The starting design is a 114-residue nanobody that lies against the helices of its target, Gp50, using both its CDR3 loop and a stretch of framework.

Target sequence: MNYQGNEKMRKDAADISNELYELWQKVKRFEREYSFNSKNLTDRLAGRLIGTMEPKLAELNKFMADVDYQFED

Starting nanobody: QVQLVESGGGLVQAEGSLRLSCLVSGDTIDNKRVGWYRQAPGKQREFVARIKKDGSINYADSVRGRFTISKDNSKKTLYLQMGSLQPEDTAVYYCRLLSDYAYWGQGTQVTVSS

Backbone model:
């Protein structure tokens, strides 16, 4: 059992992980909906611009996976 | 695209049992950390159980002896057998996969009535 006496920290970390994951999914959905499925040029430009966040959020979610592996022991 | 979908939640009376499933599509669950978390109303998300990369298992103290985590690699499915359920086990249960990214499912509601 990792960090059996540190439940608050583990709960705080899970909250951060969930919020990052949800934001990452929101950005993916925004890009999918507007960059490729709209005939409106303004919508497509917004989709492309907000979509530039996707690789940055992916990096943060990869970091969270790496942090969790460090706690495996 | 990797997707985790939980199922098996529902309403059950105290001392009852439920079995949760998490189907993983777009990836494998072999040699990867997989697990369950839960979030009760008004509380933070908390660890429940995990299977580590080497196959060893951890449980939160609050569920040890009552819950059993398992998986079927060929079906890409993670399970949580929940027994001796109590009202304090009421929560949304989320599965998690650590692969190239940290993935979360959408959650399944478990409600335990007295």
């Amino acid at each position: 059992m990792n960090y059996q006496g540190n439940e608050k920290m583990r709960k705080d970390a899970a909250d951060i992980s969930n919020e990052l994951y949800e934001l990452w999914q929101k950005v993916k959905r925004f890009e999918r909906e507007y960059s490729f499925n709209s005939k409106n040029l303004t919508d497509r430009l917004a989709g492309r611009l907000i979509g530039t966040m996707e690789p940055k959020l992916a990096e943060l979610n990869k970091f969270m996976a790496d942090v969790d592996y460090q706690f495996e022991d | 695209q990797v997707q985790l979908v939980e199922s098996g939640g529902g309403l059950v009376q105290a001392e009852g049992s439920l079995r949760l499933s998490c189907l993983v599509s777009g990836d494998t669950i072999d040699n990867k950390r997989v697990g369950w978390y839960r979030q009760a109303p008004g509380k933070q998300r908390e660890f429940v159980a995990r299977i580590k990369k080497d196959g060893s298992i951890n449980y939160a103290d609050s569920v040890r002896g009552r819950f059993t985590i398992s998986k079927d690699n060929s079906k890409k499915t993670l399970y949580l057998q929940m027994g001796s359920l109590q009202p304090e086990d009421t929560a949304v249960y989320y599965c998690r996969l650590l692969s190239d990214y940290a993935y979360w499912g959408q959650g399944t509601q478990v409600t335990v009535s007295s």

Numbering runs sequentially along each chain and follows no antibody scheme. In CDR3, Tyr101 and Tyr103 meet target Trp24, Leu98 rests against target Ala65, Asp68 and Tyr69, and Arg96 pairs with Asp68. Framework residues 44 to 46 and Trp104 cover the target helix from Lys11 to Tyr21.

All structures and binding effects here are computed, and none is measured. Each design adds mutations to the parent, the best nanobody so far.

## Asparagine at 98, tryptophan at 101

What do p.Leu98Asn and p.Tyr101Trp do? Together they are predicted to be damaging. The parent's Tyr101 fits among target Trp24, Ala58, Asn61 and Lys62. Tryptophan may be too bulky there, and polar asparagine may pack less well than leucine, but the mutant cannot be placed reliably enough to tell.

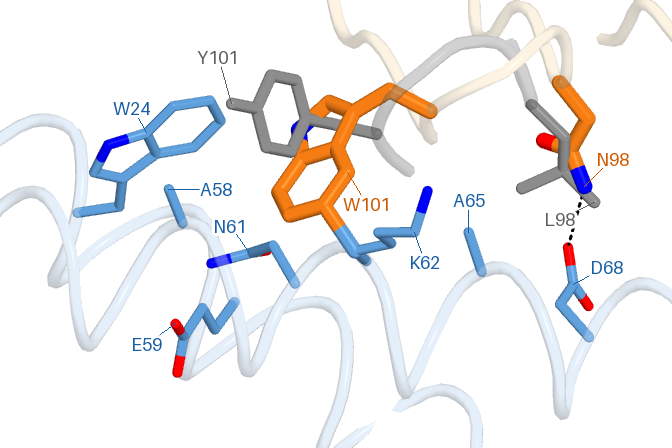
Mutations p.Leu98Asn and p.Tyr101Trp by target Trp24, Lys62 and Ala65, with old side chains gray, new ones orange and target residues blue. Throughout, dashed lines are the polar contacts of just the one model drawn; the description keeps to bonds found in a majority of the models.

## Tyrosine at 96, leucine at 103

How about p.Arg96Tyr with p.Tyr103Leu? The pair is predicted to be tolerated, with no clear change, so the parent stays. Arg96 hydrogen-bonds to target Ser17 besides pairing with Asp68, and Tyr103 touches target Tyr21 and Trp24. Losing that charge and that ring looks costly, and the mutant's uncertain position leaves the result unexplained.

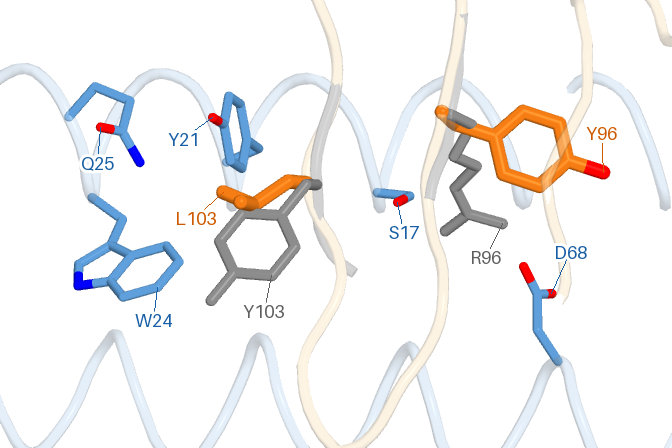
Mutations p.Arg96Tyr and p.Tyr103Leu, overlaid on the parent's pose, by target Ser17, Tyr21, Trp24 and Asp68.

## Aspartate at 98, phenylalanine at 101

What should we expect from p.Leu98Asp and p.Tyr101Phe? They are predicted to be damaging, and yield no dependable structure. Aspartate would put a negative charge beside target Asp68, a plausible source of repulsion, although the hydroxyl lost from binder position 101 may also matter.

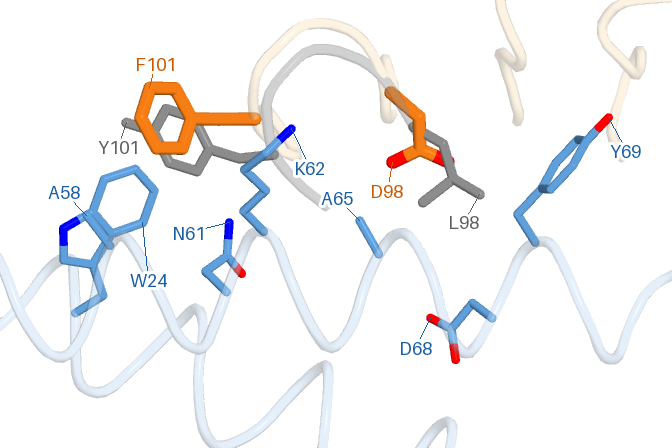
Mutations p.Leu98Asp and p.Tyr101Phe near target Trp24, Asp68 and Tyr69.

## Aspartate at 58, phenylalanine at 98

Does p.Asn58Asp in CDR2 help when joined by p.Leu98Phe? This design is predicted to be damaging. Binder Asn58 has no stable partner, so suspicion falls on the large ring replacing leucine against target Ala65, Asp68 and Tyr69. With no trustworthy model of the mutant, that remains an inference.

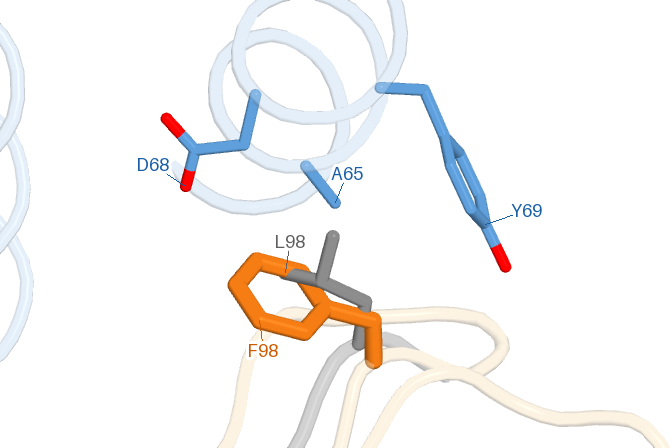
Mutation p.Leu98Phe beside target Ala65, Asp68 and Tyr69.

## Arginine at 53, valine at 98

What follows from p.Lys53Arg and p.Leu98Val? They are predicted to be advantageous, and both enter the parent. Arg53 in CDR2 touches target Tyr69 as lysine does. Val98 keeps leucine's packing partners and its backbone hydrogen bond to Tyr69, so a smaller nonpolar group seems sufficient.

Nearby, binder Arg33 switches its salt bridge from target Glu72 to Asp68, and binder Arg50 reaches target Asp73. That rearrangement may explain the gain, but neither mutation can be credited alone.

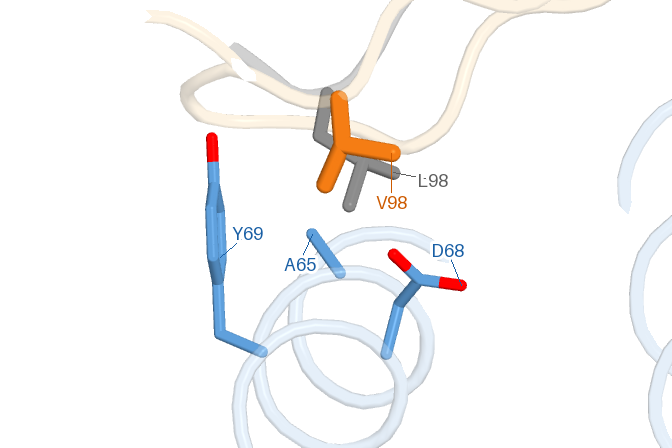
Mutation p.Leu98Val beside target Ala65, Asp68 and Tyr69.

## Arginine at 99, leucine at 101

How does CDR3 take p.Ser99Arg and p.Tyr101Leu? The predicted effect is severely damaging, and the binding arrangement is unresolved. The parent's Ser99 only grazes target Ala65 and Tyr69. Arginine may crowd that spot, while leucine may fail to cover target Trp24 as a flat ring does.

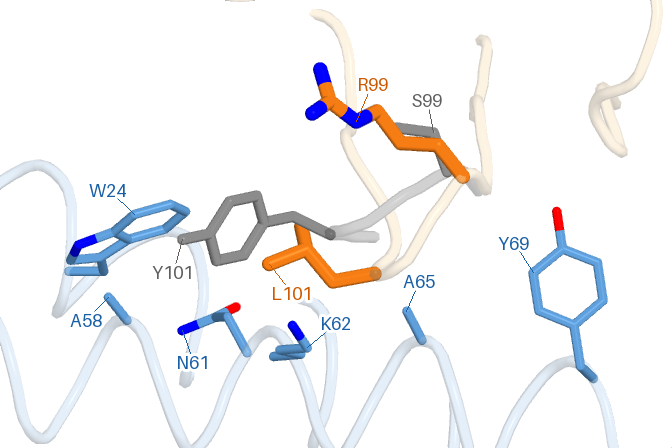
Mutations p.Ser99Arg and p.Tyr101Leu, overlaid on the parent's pose, near target Trp24, Ala65 and Tyr69.

## Glutamate at 100, glycine at 102

What if one side chain grows and another disappears, through p.Asp100Glu and p.Ala102Gly? The combination is predicted to be advantageous and becomes the parent. Asp100 hardly reaches target Lys62, whereas glutamate, one carbon longer, lies against it and forms a salt bridge.

Gly102 trades alanine's packing against target Met64 and Ala65 for a backbone hydrogen bond to Asn61, perhaps because the loop can settle closer. Binder Tyr103 also gains contact with target Trp24. Either mutation, or both, could supply the benefit.

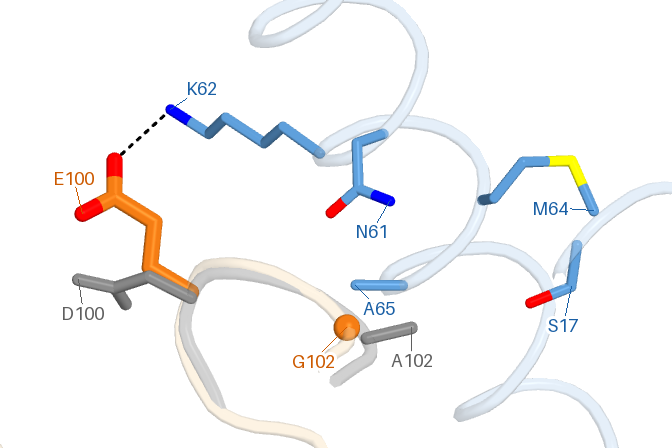
Mutations p.Asp100Glu and p.Ala102Gly with target Asn61, Lys62, Met64 and Ala65.

## Asparagine at 50, valine at 53

What happens when p.Arg50Asn and p.Arg53Val remove charge from CDR2? They are predicted to be damaging. Asn50 escapes the like charge of target Arg10 and hydrogen-bonds to Asp73, but cannot keep arginine's salt bridge there. Val53 only brushes target Tyr69, and binder Arg33 loses its bridge to Asp68. These losses appear to outweigh a new contact between binder Phe47 and target Arg10.

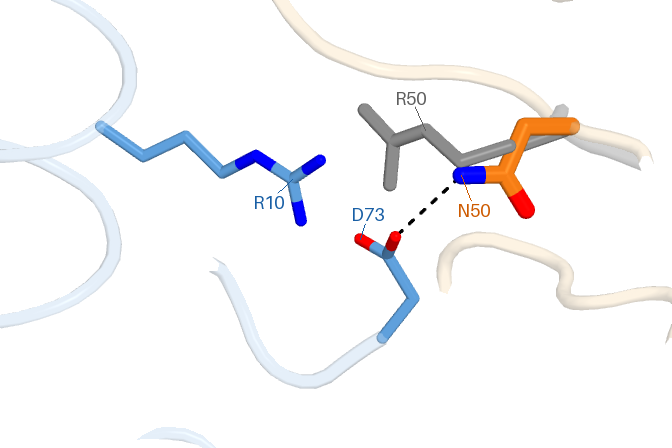
Mutation p.Arg50Asn with target Arg10 and Asp73.

## Alanine at 53, tyrosine at 99

Where do p.Arg53Ala and p.Ser99Tyr lead? They are predicted to be strongly damaging. Alanine gives up arginine's contact with target Tyr69, and Tyr99, despite its size, finds no lasting partner. Poorer coverage of Tyr69 may contribute, though the contacts hardly explain so large a drop.

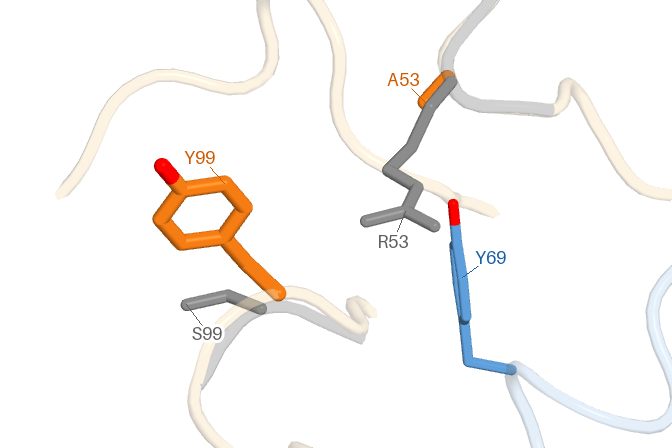
Mutations p.Arg53Ala and p.Ser99Tyr around target Tyr69.

## Leucine at 33, glutamate at 58

And p.Arg33Leu in CDR1, together with p.Asn58Glu? This pair is predicted to be advantageous and is carried forward. Leu33 forfeits arginine's salt bridge to target Asp68 and its hydrogen bonds to the target backbone, yet nestles against Asp68, Tyr69 and Glu72. Glu58 exchanges asparagine's contact with target Asp73 for a salt bridge to Arg10.

Binder Phe47 now meets Arg10 too, while binder Arg50 leaves target Asp73 for the backbone of Phe71 and Glu72. An acid may ease the repulsion between Arg50 and Arg10, but its contribution cannot be separated from the leucine's.

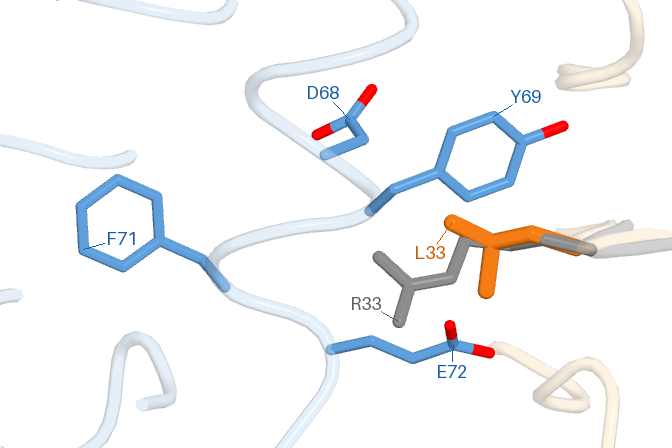
Mutation p.Arg33Leu among target Asp68, Tyr69, Phe71 and Glu72.

## Serine at 50, phenylalanine at 103

Is anything gained by p.Arg50Ser and p.Tyr103Phe? The change is predicted to be damaging. Phe103 keeps the contact with target Tyr21 and also touches Trp24, whereas short Ser50 loses arginine's hydrogen bonds to target Phe71 and Glu72. Position 50 is thus the likelier cause, even though serine removes a positive charge near target Arg10.

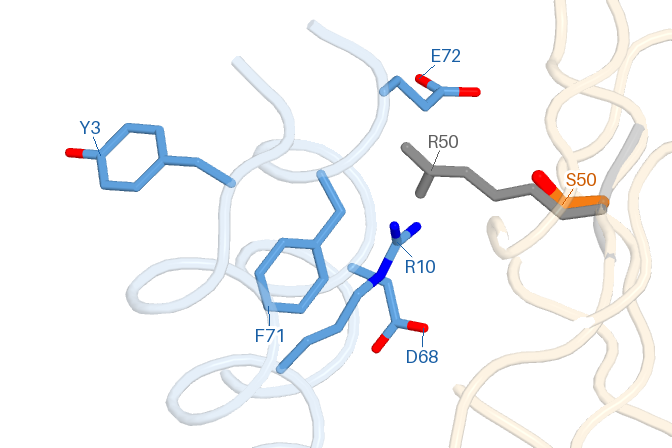
Mutation p.Arg50Ser near target Arg10, Phe71 and Glu72.

## Phenylalanine at 33, threonine at 96

How do p.Leu33Phe and p.Arg96Thr fare? They are predicted to be highly damaging, and no reliable complex emerges. Threonine cannot form arginine's salt bridge with target Asp68, and phenylalanine may overfill leucine's place by target Tyr69. Since the tolerated design with tyrosine at 96 also lacks that bridge, its loss is probably not the whole explanation.

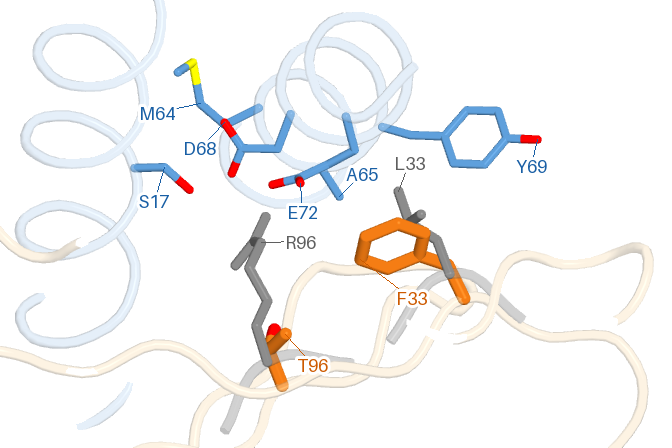
Mutations p.Leu33Phe and p.Arg96Thr with target Ser17, Asp68, Tyr69 and Glu72.

## Arginine at 101, phenylalanine at 103

What comes of p.Tyr101Arg with p.Tyr103Phe? The prediction is a severely damaging change, with the nanobody's placement uncertain. Phe103 can still reach target Tyr21 in its earlier appearance, which points toward Arg101. It removes a ring from target Trp24 and Ala58 and would bring positive charge close to Lys62.

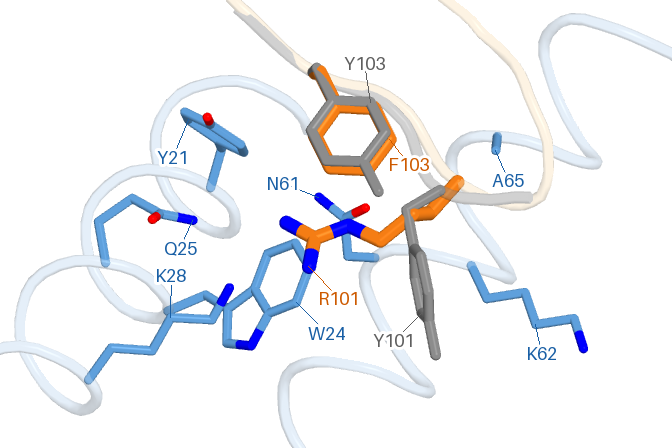
Mutations p.Tyr101Arg and p.Tyr103Phe, overlaid on the parent's pose, by target Tyr21, Trp24 and Lys62.

## Isoleucine at 98, leucine at 101

Do p.Val98Ile and p.Tyr101Leu suit the loop? They are predicted to be very damaging. Isoleucine adds just one carbon beside target Ala65 and Tyr69, while Leu101 again takes the ring away from target Trp24. No clear structure is available, but both designs containing Leu101 fare very poorly, which suggests that nonpolar character alone is insufficient there.

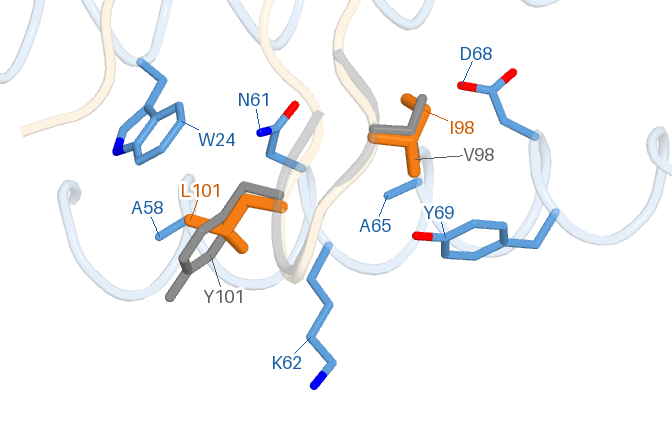
Mutations p.Val98Ile and p.Tyr101Leu near target Trp24, Ala65 and Tyr69.

## Glycine at 99, lysine at 103

What about p.Ser99Gly and p.Tyr103Lys? A strongly damaging effect is predicted. In this parent, the Ser99 backbone hydrogen-bonds to target Tyr69, and Tyr103 leans on target Tyr21. Glycine may loosen the loop and lysine may be a poor substitute for ring packing, though the mutant's geometry is too uncertain to confirm either idea.

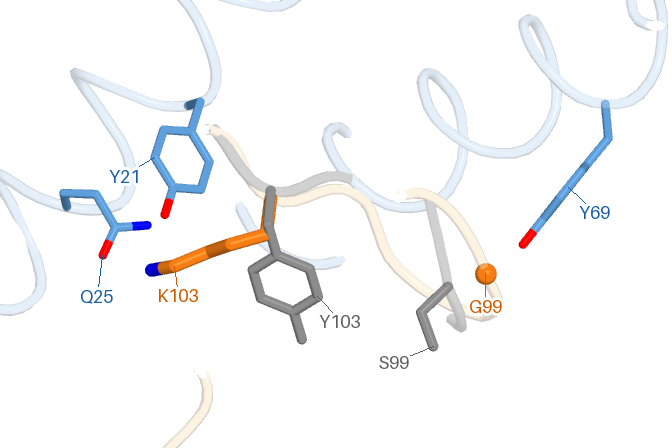
Mutations p.Ser99Gly and p.Tyr103Lys, overlaid on the parent's pose, with target Tyr21, Gln25 and Tyr69.

## Asparagine at 52, glutamine at 100

Can amides stand in for charges, as in p.Lys52Asn and p.Glu100Gln? The exchange is predicted to be severely damaging. Asn52 still touches target Glu72, but loses lysine's hydrogen bond to that residue's backbone and the salt bridge to Asp73. Gln100 scarcely meets target Lys62. Because glutamine matches glutamate in length, that contact seems to need charge as well as reach, although the overall cost may come from either site.

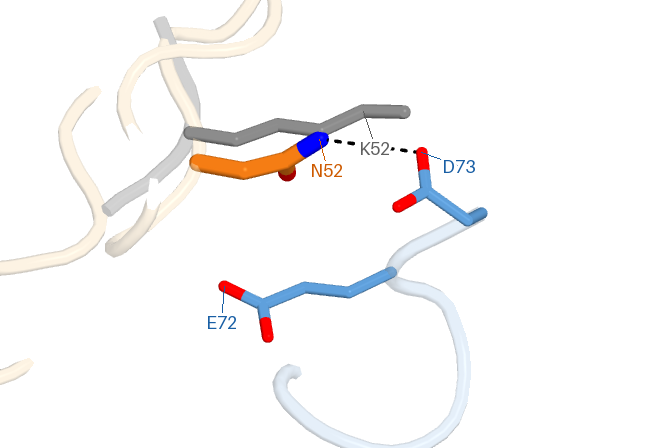
Mutation p.Lys52Asn beside target Glu72 and Asp73.

## The nanobody and its target

Which design comes out on top? It carries p.Arg33Leu, p.Lys53Arg, p.Asn58Glu, p.Leu98Val, p.Asp100Glu and p.Ala102Gly. Together these are predicted to be highly advantageous over the start, and the interface is modelled with confidence.

Final nanobody: QVQLVESGGGLVQAEGSLRLSCLVSGDTIDNKLVGWYRQAPGKQREFVARIKRDGSIEYADSVRGRFTISKDNSKKTLYLQMGSLQPEDTAVYYCRLVSEYGYWGQGTQVTVSS

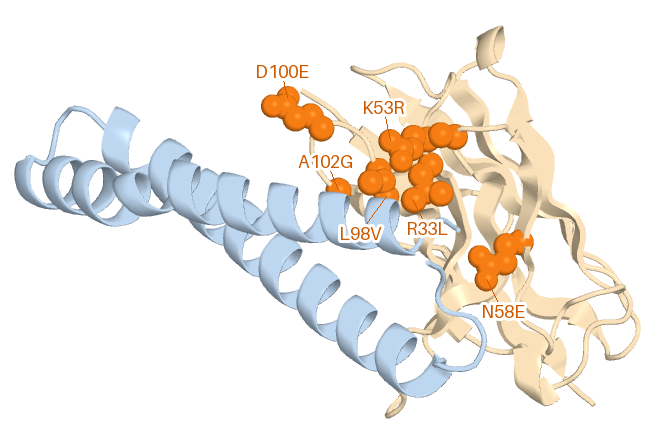
The whole final complex, with Gp50 pale blue, the nanobody pale orange and side chains that differ from the start as orange spheres.

So what does Gp50 want from a binder? Since mutations come in pairs, preferences at single positions are inferences. In CDR3, the predictions favor tyrosine at 101 against target Trp24, a compact nonpolar residue at 98 by target Ala65 and Tyr69, glutamate at 100 for target Lys62, and glycine at 102. Arg96 and Tyr103 contribute contacts, though one joint replacement is tolerated. The unvaried framework residues Tyr37, Gln44, Arg45, Glu46 and Trp104 hold the target's Lys11 to Tyr21 stretch.

Toward the target's acidic end, the predictions favor long, positive side chains at binder positions 50, 52 and 53, alongside leucine at 33 and a glutamate at 58 facing target Arg10. They argue against shortening those basic residues, neutralizing Glu100, putting polar or aromatic groups at 98, placing lysine at 103, or replacing Ser99 or Tyr101.